Mutations in an antibody Fv designed against thioredoxin

The starting design was an antibody Fv modelled against two helices of the redox protein thioredoxin and the neighbouring loops and strand. All structures and binding outcomes were computed, and none was measured.

Target: MAITESSDSSFEADVLNSDLPVLVDFWAEWCGPCKMIGPILEELDNEISDKIKIVKVDVDNNNQTAMKFAIRSIPTLIIVKDGAVISQHIGAASKAQLEEFINQNI

Starting design: VH: QVQLVQSGAEVKKPGASVKVSCKASGYTFTSHYINWVRQATGQGLEWMGWIRPKSGSTGYAQKFQGRVTMTRNTSISTAYMELSSLRSEDTAVYYCARYNFFPSSDYLDYWGQGTTVTVSS VL: QSVLTQPPSVSAAPGQKVTISCSGSSSNFPFSTVSWYQQLPGTAPKLLIYDNNKRPSGIPDRFSGSKSGTSATLGITGLQTGDEADYYCGTAYYQLQIIAVFGGGTKLTVL

Predicted complex (target, then binder):
Amino acid sequence: MAITESSDSSFEADVLNSDLPVLVDFWAEWCGPCKMIGPILEELDNEISDKIKIVKVDVDNNNQTAMKFAIRSIPTLIIVKDGAVISQHIGAASKAQLEEFINQNI
Amino acid sequence: QVQLVQSGAEVKKPGASVKVSCKASGYTFTSHYINWVRQATGQGLEWMGWIRPKSGSTGYAQKFQGRVTMTRNTSISTAYMELSSLRSEDTAVYYCARYNFFPSSDYLDYWGQGTTVTVSS
Amino acid sequence: QSVLTQPPSVSAAPGQKVTISCSGSSSNFPFSTVSWYQQLPGTAPKLLIYDNNKRPSGIPDRFSGSKSGTSATLGITGLQTGDEADYYCGTAYYQLQIIAVFGGGTKLTVL
């Protein structure tokens, strides 16, 4: 399954109405480190989609969502559960770092 | 037409518990969180917490942690707030309100009529 | 002290304009959207303004809202005696979670 691209208009359905914790990847096309994380998240999504949902948000096109979560730099990953940000990772990450980040929050 | 209709006024003694109900109609009950807010006479609005009707999960204000329990029955579209170990300071009007998160806007769009709870010896 | 600060009262004559301020912290308020609630005597609060400046259906355009930095403002023009009420600013998402926060309220008197 491809990772859901969420937006200002769809975020409620994609993230807030999820029965699972949701990892949100804030990215942009101009962000080199963001593009390294994307393929890793696609691998992880195929492995663990029954325990966490993964979505991505393009900050250039979805300013309201980025502002709501106080995103000041990219890449930034957050985990949302019941509307609350329960964990945050700022900056680039290896697959091992992403696995640890996810596992601490599921 | 969205409506939130609450249970009637209650008079309680200190140390007792009260359970207020909030019946929703005019929308899909499980599509929105329900918040509980109270107001003592002549005072401002005080947030108590929320319940997610779809899952039953809750989040409580720190002040009420350990004394408040929020529940729901989805088959009758009703949310409940129970406050235990009542004190005279708990005398207030208790409101349920529907939470709207769409899209980057956060507000309470529909409010119940309020339930007066009086705690006196 | 309320997390959001409002003046305790304001007054103006019928037909005049009044503004009600709401201020919050620089660390949280810029990332919040503001709603305003009208509470007529003896009634439940009613949503008046959402998303800083938007009106629900049925709210006349003489009610307006704005937000800039750490401050938000409710404007009411063409004041009527029926506008006498308590007005609350608030947000329902605060510190990156579903937490409703309200100002202390402002009593509007129409003289």

Binder residues carry HC (heavy chain) or LC (light chain) and are numbered sequentially along each chain; unprefixed residues are the target's. HC Phe101 lay against Phe11, Leu16 and Lys68, with HC Asp106 forming a salt bridge to Lys68. HC Arg52 and HC Lys54 paired with Asp19, while LC CDR3 covered Phe69 and Gly83 to Val85. Each round modified the current lead, and its mutations were kept only if the variant ranked higher.

In round 1, HC R52T reduced predicted binding. The arginine had paired with Asp19 and hydrogen-bonded to the Asn17 backbone. The variant could not be placed reliably, but short, neutral threonine probably supplied neither interaction.

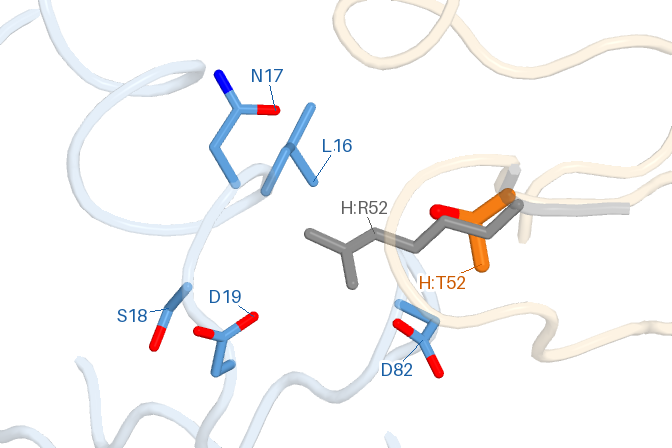
HC R52T is shown near Asn17, Asp19 and Asp82, with the old side chain gray, the new one orange and target residues blue. Only one of the repeated predictions is pictured each time, with dashes for its possible hydrogen bonds; only those that persist from model to model count as bonds in the text.

Round 2 combined HC S104G and LC F31Y, and the variant was predicted to associate more readily, becoming the current lead. Glycine gave up the serine's hydrogen bond to Gln64. Tyrosine kept the ring against Ala70 and added a hydrogen bond to Arg72, which a phenylalanine side chain cannot form. Either mutation could have produced the gain.

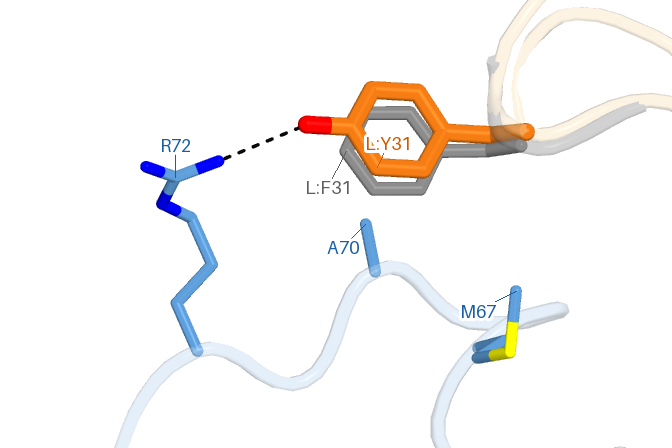
LC F31Y is shown with Met67, Ala70 and Arg72.

With HC R52E and LC D51Q in round 3, computed binding deteriorated sharply, leaving no dependable pose. LC Asp51 had only grazed Gln64, whereas HC Arg52 had engaged Asn17, Ser18 and Asp19. Repulsion between the new glutamate and Asp19 was a plausible cause, though it was not isolated.

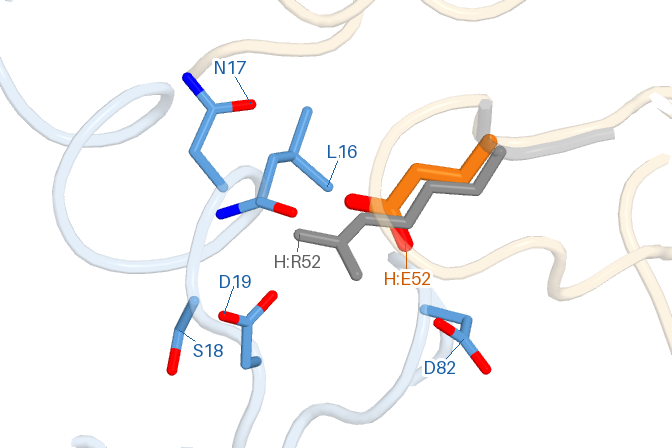
HC R52E is overlaid on the earlier pose near Asn17, Ser18 and Asp19.

In round 4, HC K54R, HC Y99F and HC F101L made modelled binding much weaker. The original residues had respectively paired with Asp19, brushed Leu16 and nestled among Phe11, Glu12, Leu16 and Lys68. The new geometry was uncertain; leucine may have filled that last site poorly, but all three mutations could have contributed.

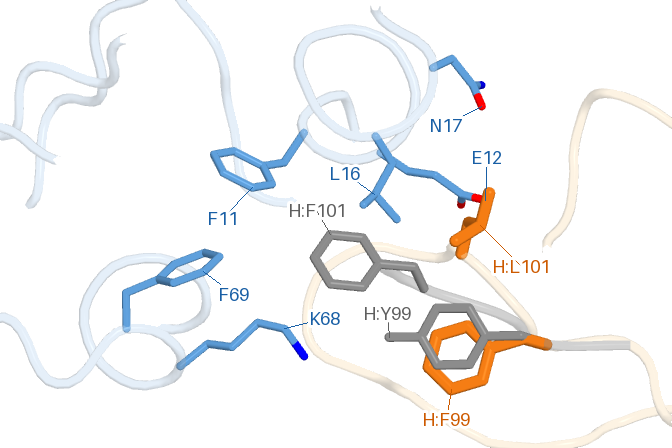
HC F101L and HC Y99F are overlaid on the earlier pose near Phe11, Leu16 and Lys68.

HC R52K, in round 5, was predicted to make the Fv bind far better and was carried forward. Lysine retained contact with Asn17 and a hydrogen bond to the Ser18 backbone, but formed its salt bridge with Asp82 instead of Asp19. New hydrogen bonds also linked the HC Thr30 backbone to Asn17, HC His32 to Glu12, and HC Tyr33 to the Gly83 backbone. The slimmer cation apparently let HC CDR1 settle against the target.

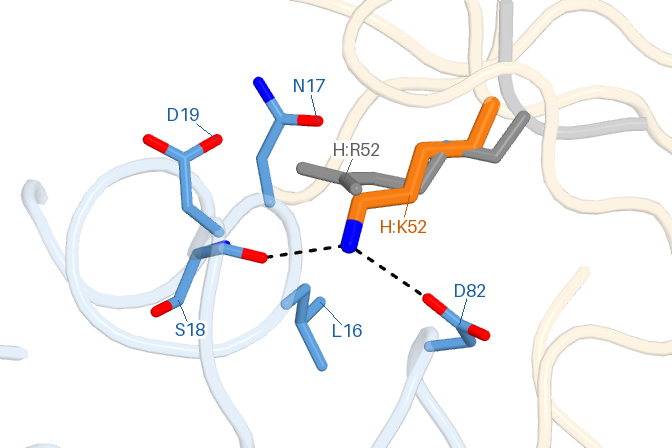
HC R52K is shown with Ser18, Asp19 and Asp82.

With HC Y99H and HC F102R in place in round 6, predicted engagement was far worse than for the current lead. The original rings had rested on Glu12 and Ser9, respectively. More polar replacements may have weakened this packing, although no reliable model emerged to show it.

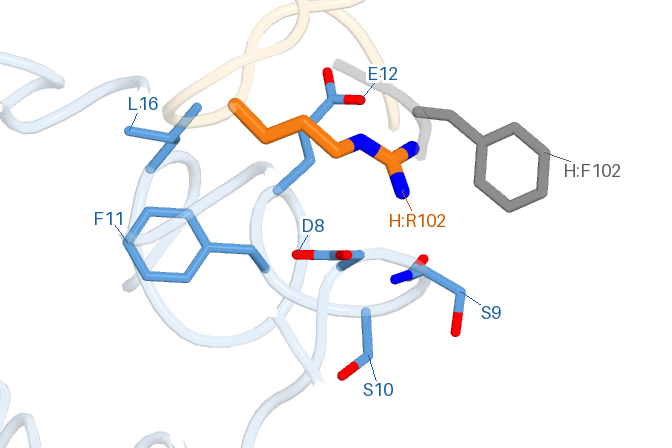
HC F102R is overlaid on the earlier pose near Asp8, Ser9 and Glu12.

In round 7, HC K52R, HC F101Q and LC L96F greatly reduced computed binding, and the pose was unresolved. The set reversed the favourable lysine substitution, put a polar amide where a ring had met Phe11 and Leu16, and enlarged a residue touching Phe69 and Val85. Their effects could not be separated.

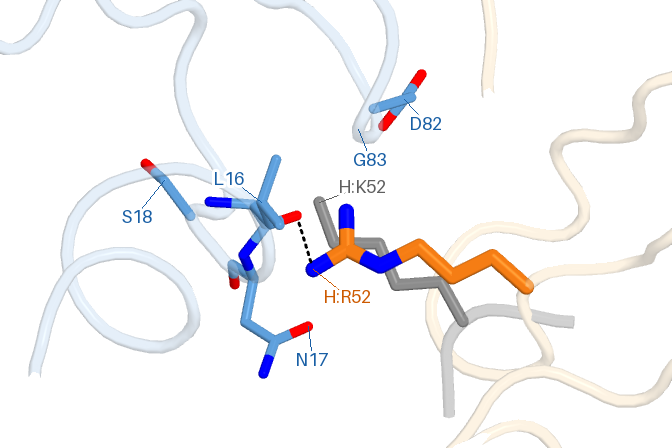
HC K52R is shown with Asn17, Ser18 and Asp82.

The round 8 variant, HC H32Y, was expected to associate much less readily than the current lead. Histidine had hydrogen-bonded to Glu12. Tyrosine can also donate a hydrogen bond, so its greater length may have been the obstacle, but its placement was uncertain.

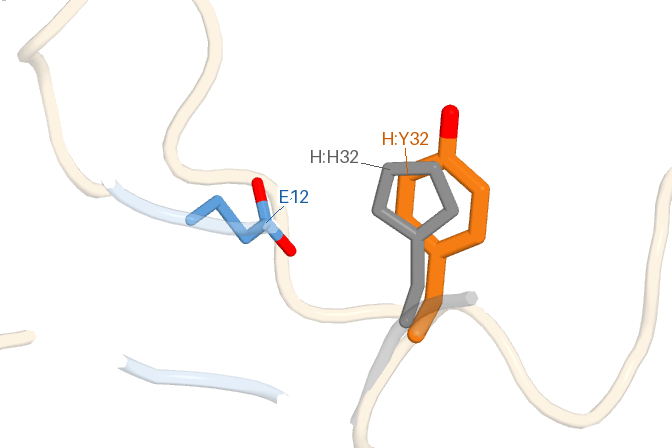
HC H32Y is shown with Glu12.

With HC N100G, HC D106L and LC I98F in round 9, predicted binding deteriorated severely. The asparagine had scarcely reached Glu12, the aspartate had paired with Lys68, and the isoleucine had lain on Gly83. No credible pose remained to distinguish a lost salt bridge from a loosened loop or crowding at Gly83.

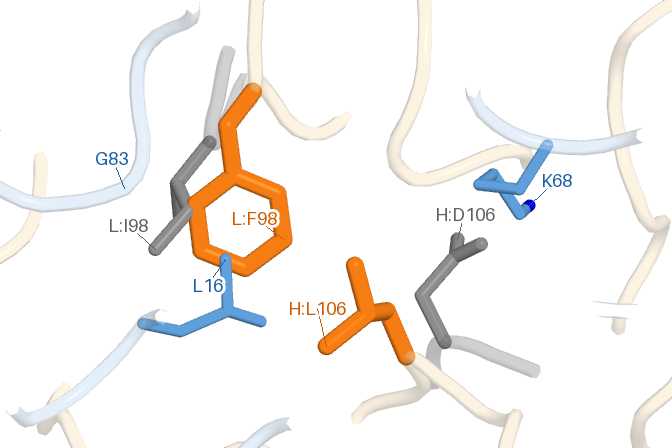
LC I98F and HC D106L are overlaid on the earlier pose near Lys68 and Gly83.

In round 10, HC Y99L, HC F101R and HC G104D made modelled binding far weaker, with no trustworthy placement. Both rings had contacted Glu12, and the glycine had shared a backbone hydrogen bond with Asp8. A charge beside hydrophobic Leu16 and an acid beside Asp8 were both plausible liabilities.

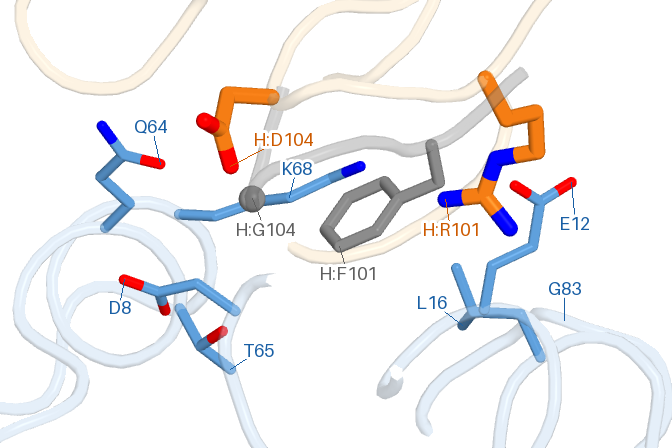
HC F101R and HC G104D are shown with Asp8, Glu12, Leu16 and Lys68.

HC F101E, HC F102L and LC L96V, in round 11, were predicted to make the Fv bind far worse. They removed the rings lying on Phe11, Leu16 and Ser9 and shortened the side chain against Phe69 and Val85. Reduced nonpolar contact was a likely cause, though the new contacts could not be determined.

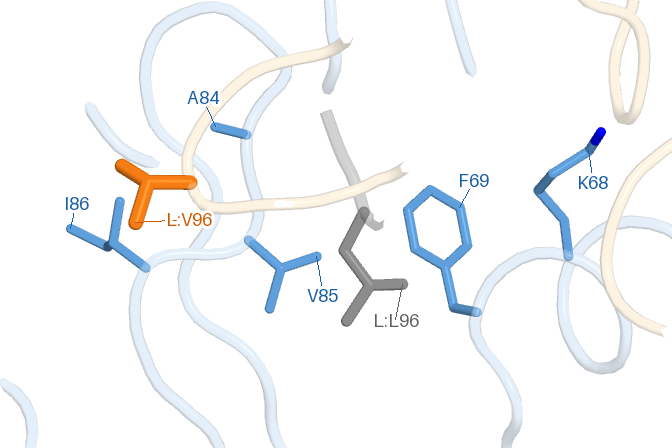
LC L96V is overlaid on the earlier pose near Phe69 and Val85.

With HC N100L and LC A92V in round 12, computed engagement was much poorer, and no firm pose emerged. The asparagine had only skimmed Glu12 and the alanine had lacked any consistent target contact, so the contacts did not explain the loss.

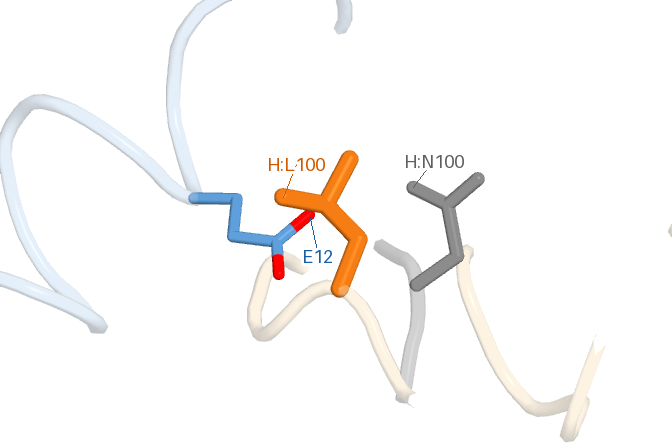
HC N100L is overlaid on the earlier pose near Glu12.

In round 13, LC Y31N and LC Y93F left predicted binding about the same and were not kept. Asparagine lost the hydrogen bond to Arg72 and most contact with Ala70. Phenylalanine stayed against Lys68 and Phe69 but lost the bond to Gly83. Elsewhere, the HC Ser31 backbone released Asn17, while HC Lys54 reached Asn17 and LC Ile98 gained a backbone hydrogen bond with Gly83, possibly in compensation.

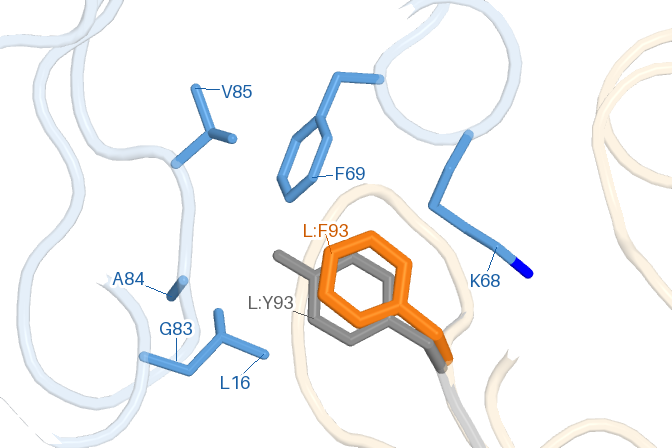
LC Y93F is shown with Lys68, Phe69 and Gly83.

In round 14, HC F101L, HC G104A and LC Q97L made expected binding much weaker. They replaced the ring on Phe11 and Leu16, added a methyl group where the backbone met Asp8, and altered the residue on Ala84. The pose was indeterminate, but loss of the ring again accompanied a large decline.

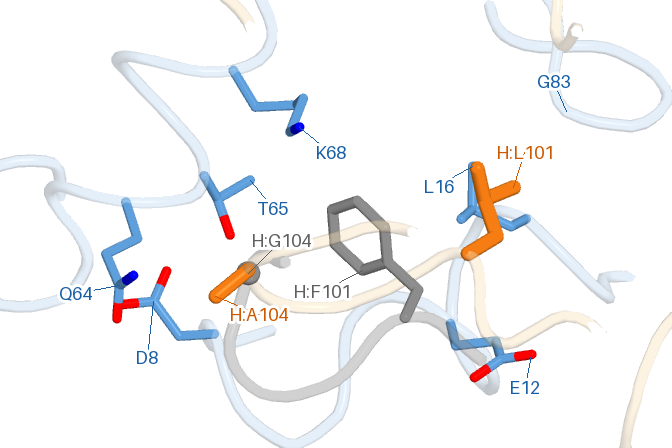
HC F101L and HC G104A are shown with Asp8, Glu12, Leu16 and Lys68.

The round 15 variant, carrying HC P103G, LC Y93F and LC L96F, was predicted to associate more readily and became the current lead. Glycine replaced proline's packing against Asp8 with a backbone hydrogen bond, perhaps aided by its flexibility and free amide. LC Phe96 kept the leucine's contacts with Phe69 and Val85 and also reached Ala70, while LC Phe93 stayed on Lys68 and Phe69. The round 13 exchanges at Asn17 and Gly83 recurred, and HC Tyr99 gained contact with Leu16. No single mutation could be credited.

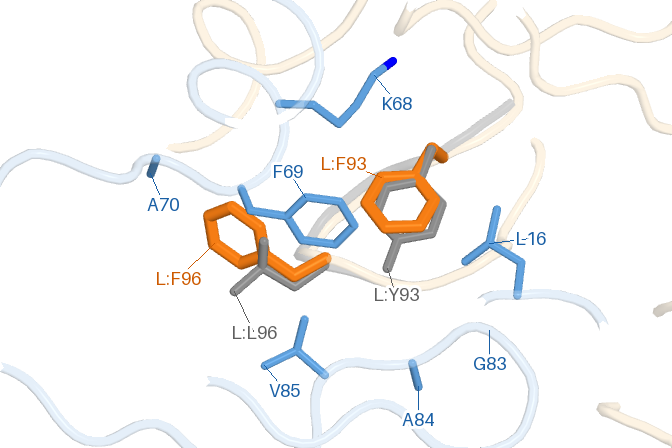
LC L96F and LC Y93F are shown with Phe69, Ala70, Gly83 and Val85.

With HC Y33A and LC Y31N in round 16, modelled binding deteriorated steeply and the complex was poorly defined. HC Tyr33 had hydrogen-bonded to the Leu16 and Gly83 backbones and leaned on Leu16 and Asp82, whereas LC Tyr31 had touched only Ala70. Because LC Y31N had been tolerated in round 13, the alanine was the likelier cause, although the backgrounds differed.

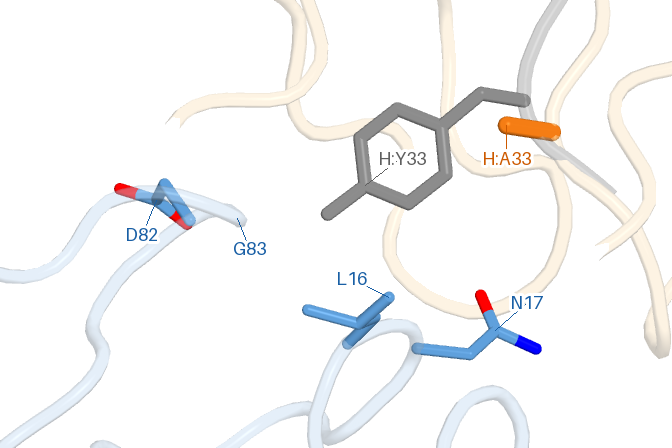
HC Y33A is shown with Leu16, Asp82 and Gly83.

The best design came from round 15 and was predicted to bind far better than the start, with a confidently modelled interface. It carried HC R52K, HC P103G, HC S104G, LC F31Y, LC Y93F and LC L96F.

Final design: VH: QVQLVQSGAEVKKPGASVKVSCKASGYTFTSHYINWVRQATGQGLEWMGWIKPKSGSTGYAQKFQGRVTMTRNTSISTAYMELSSLRSEDTAVYYCARYNFFGGSDYLDYWGQGTTVTVSS VL: QSVLTQPPSVSAAPGQKVTISCSGSSSNFPYSTVSWYQQLPGTAPKLLIYDNNKRPSGIPDRFSGSKSGTSATLGITGLQTGDEADYYCGTAFYQFQIIAVFGGGTKLTVL

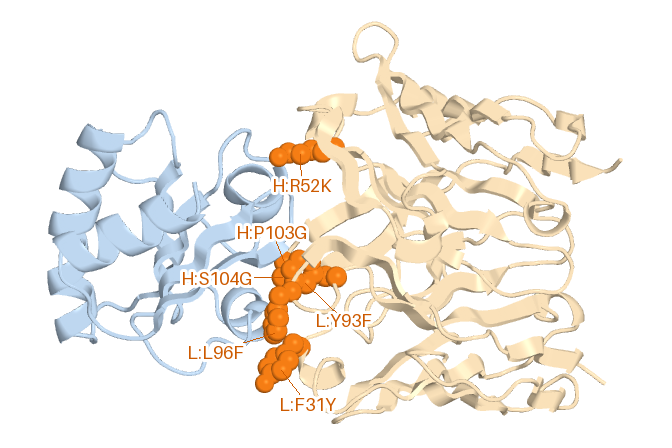
The final complex is shown with the target pale blue, the binder pale orange and side chains that differ from the start as orange spheres.

Overall, the predictions favoured aromatic packing surrounded by well-matched polar contacts. Single mutations supported lysine at HC 52, paired with Asp82, and histidine at HC 32, bonded to Glu12. Combined mutations suggested keeping HC Phe101 on Phe11 and Leu16, HC Tyr33 between Leu16 and Gly83, and acidic HC Asp106 beside Lys68. They were also consistent with glycines at HC 103 and 104 near Asp8 and rings at LC 93 and 96 over Phe69, with no hydroxyl needed at LC 93. The predictions disfavoured threonine or glutamate at HC 52, tyrosine at HC 32, and every combination that replaced HC Tyr99, HC Asn100, HC Phe101 or HC Phe102, although none of those four was mutated alone.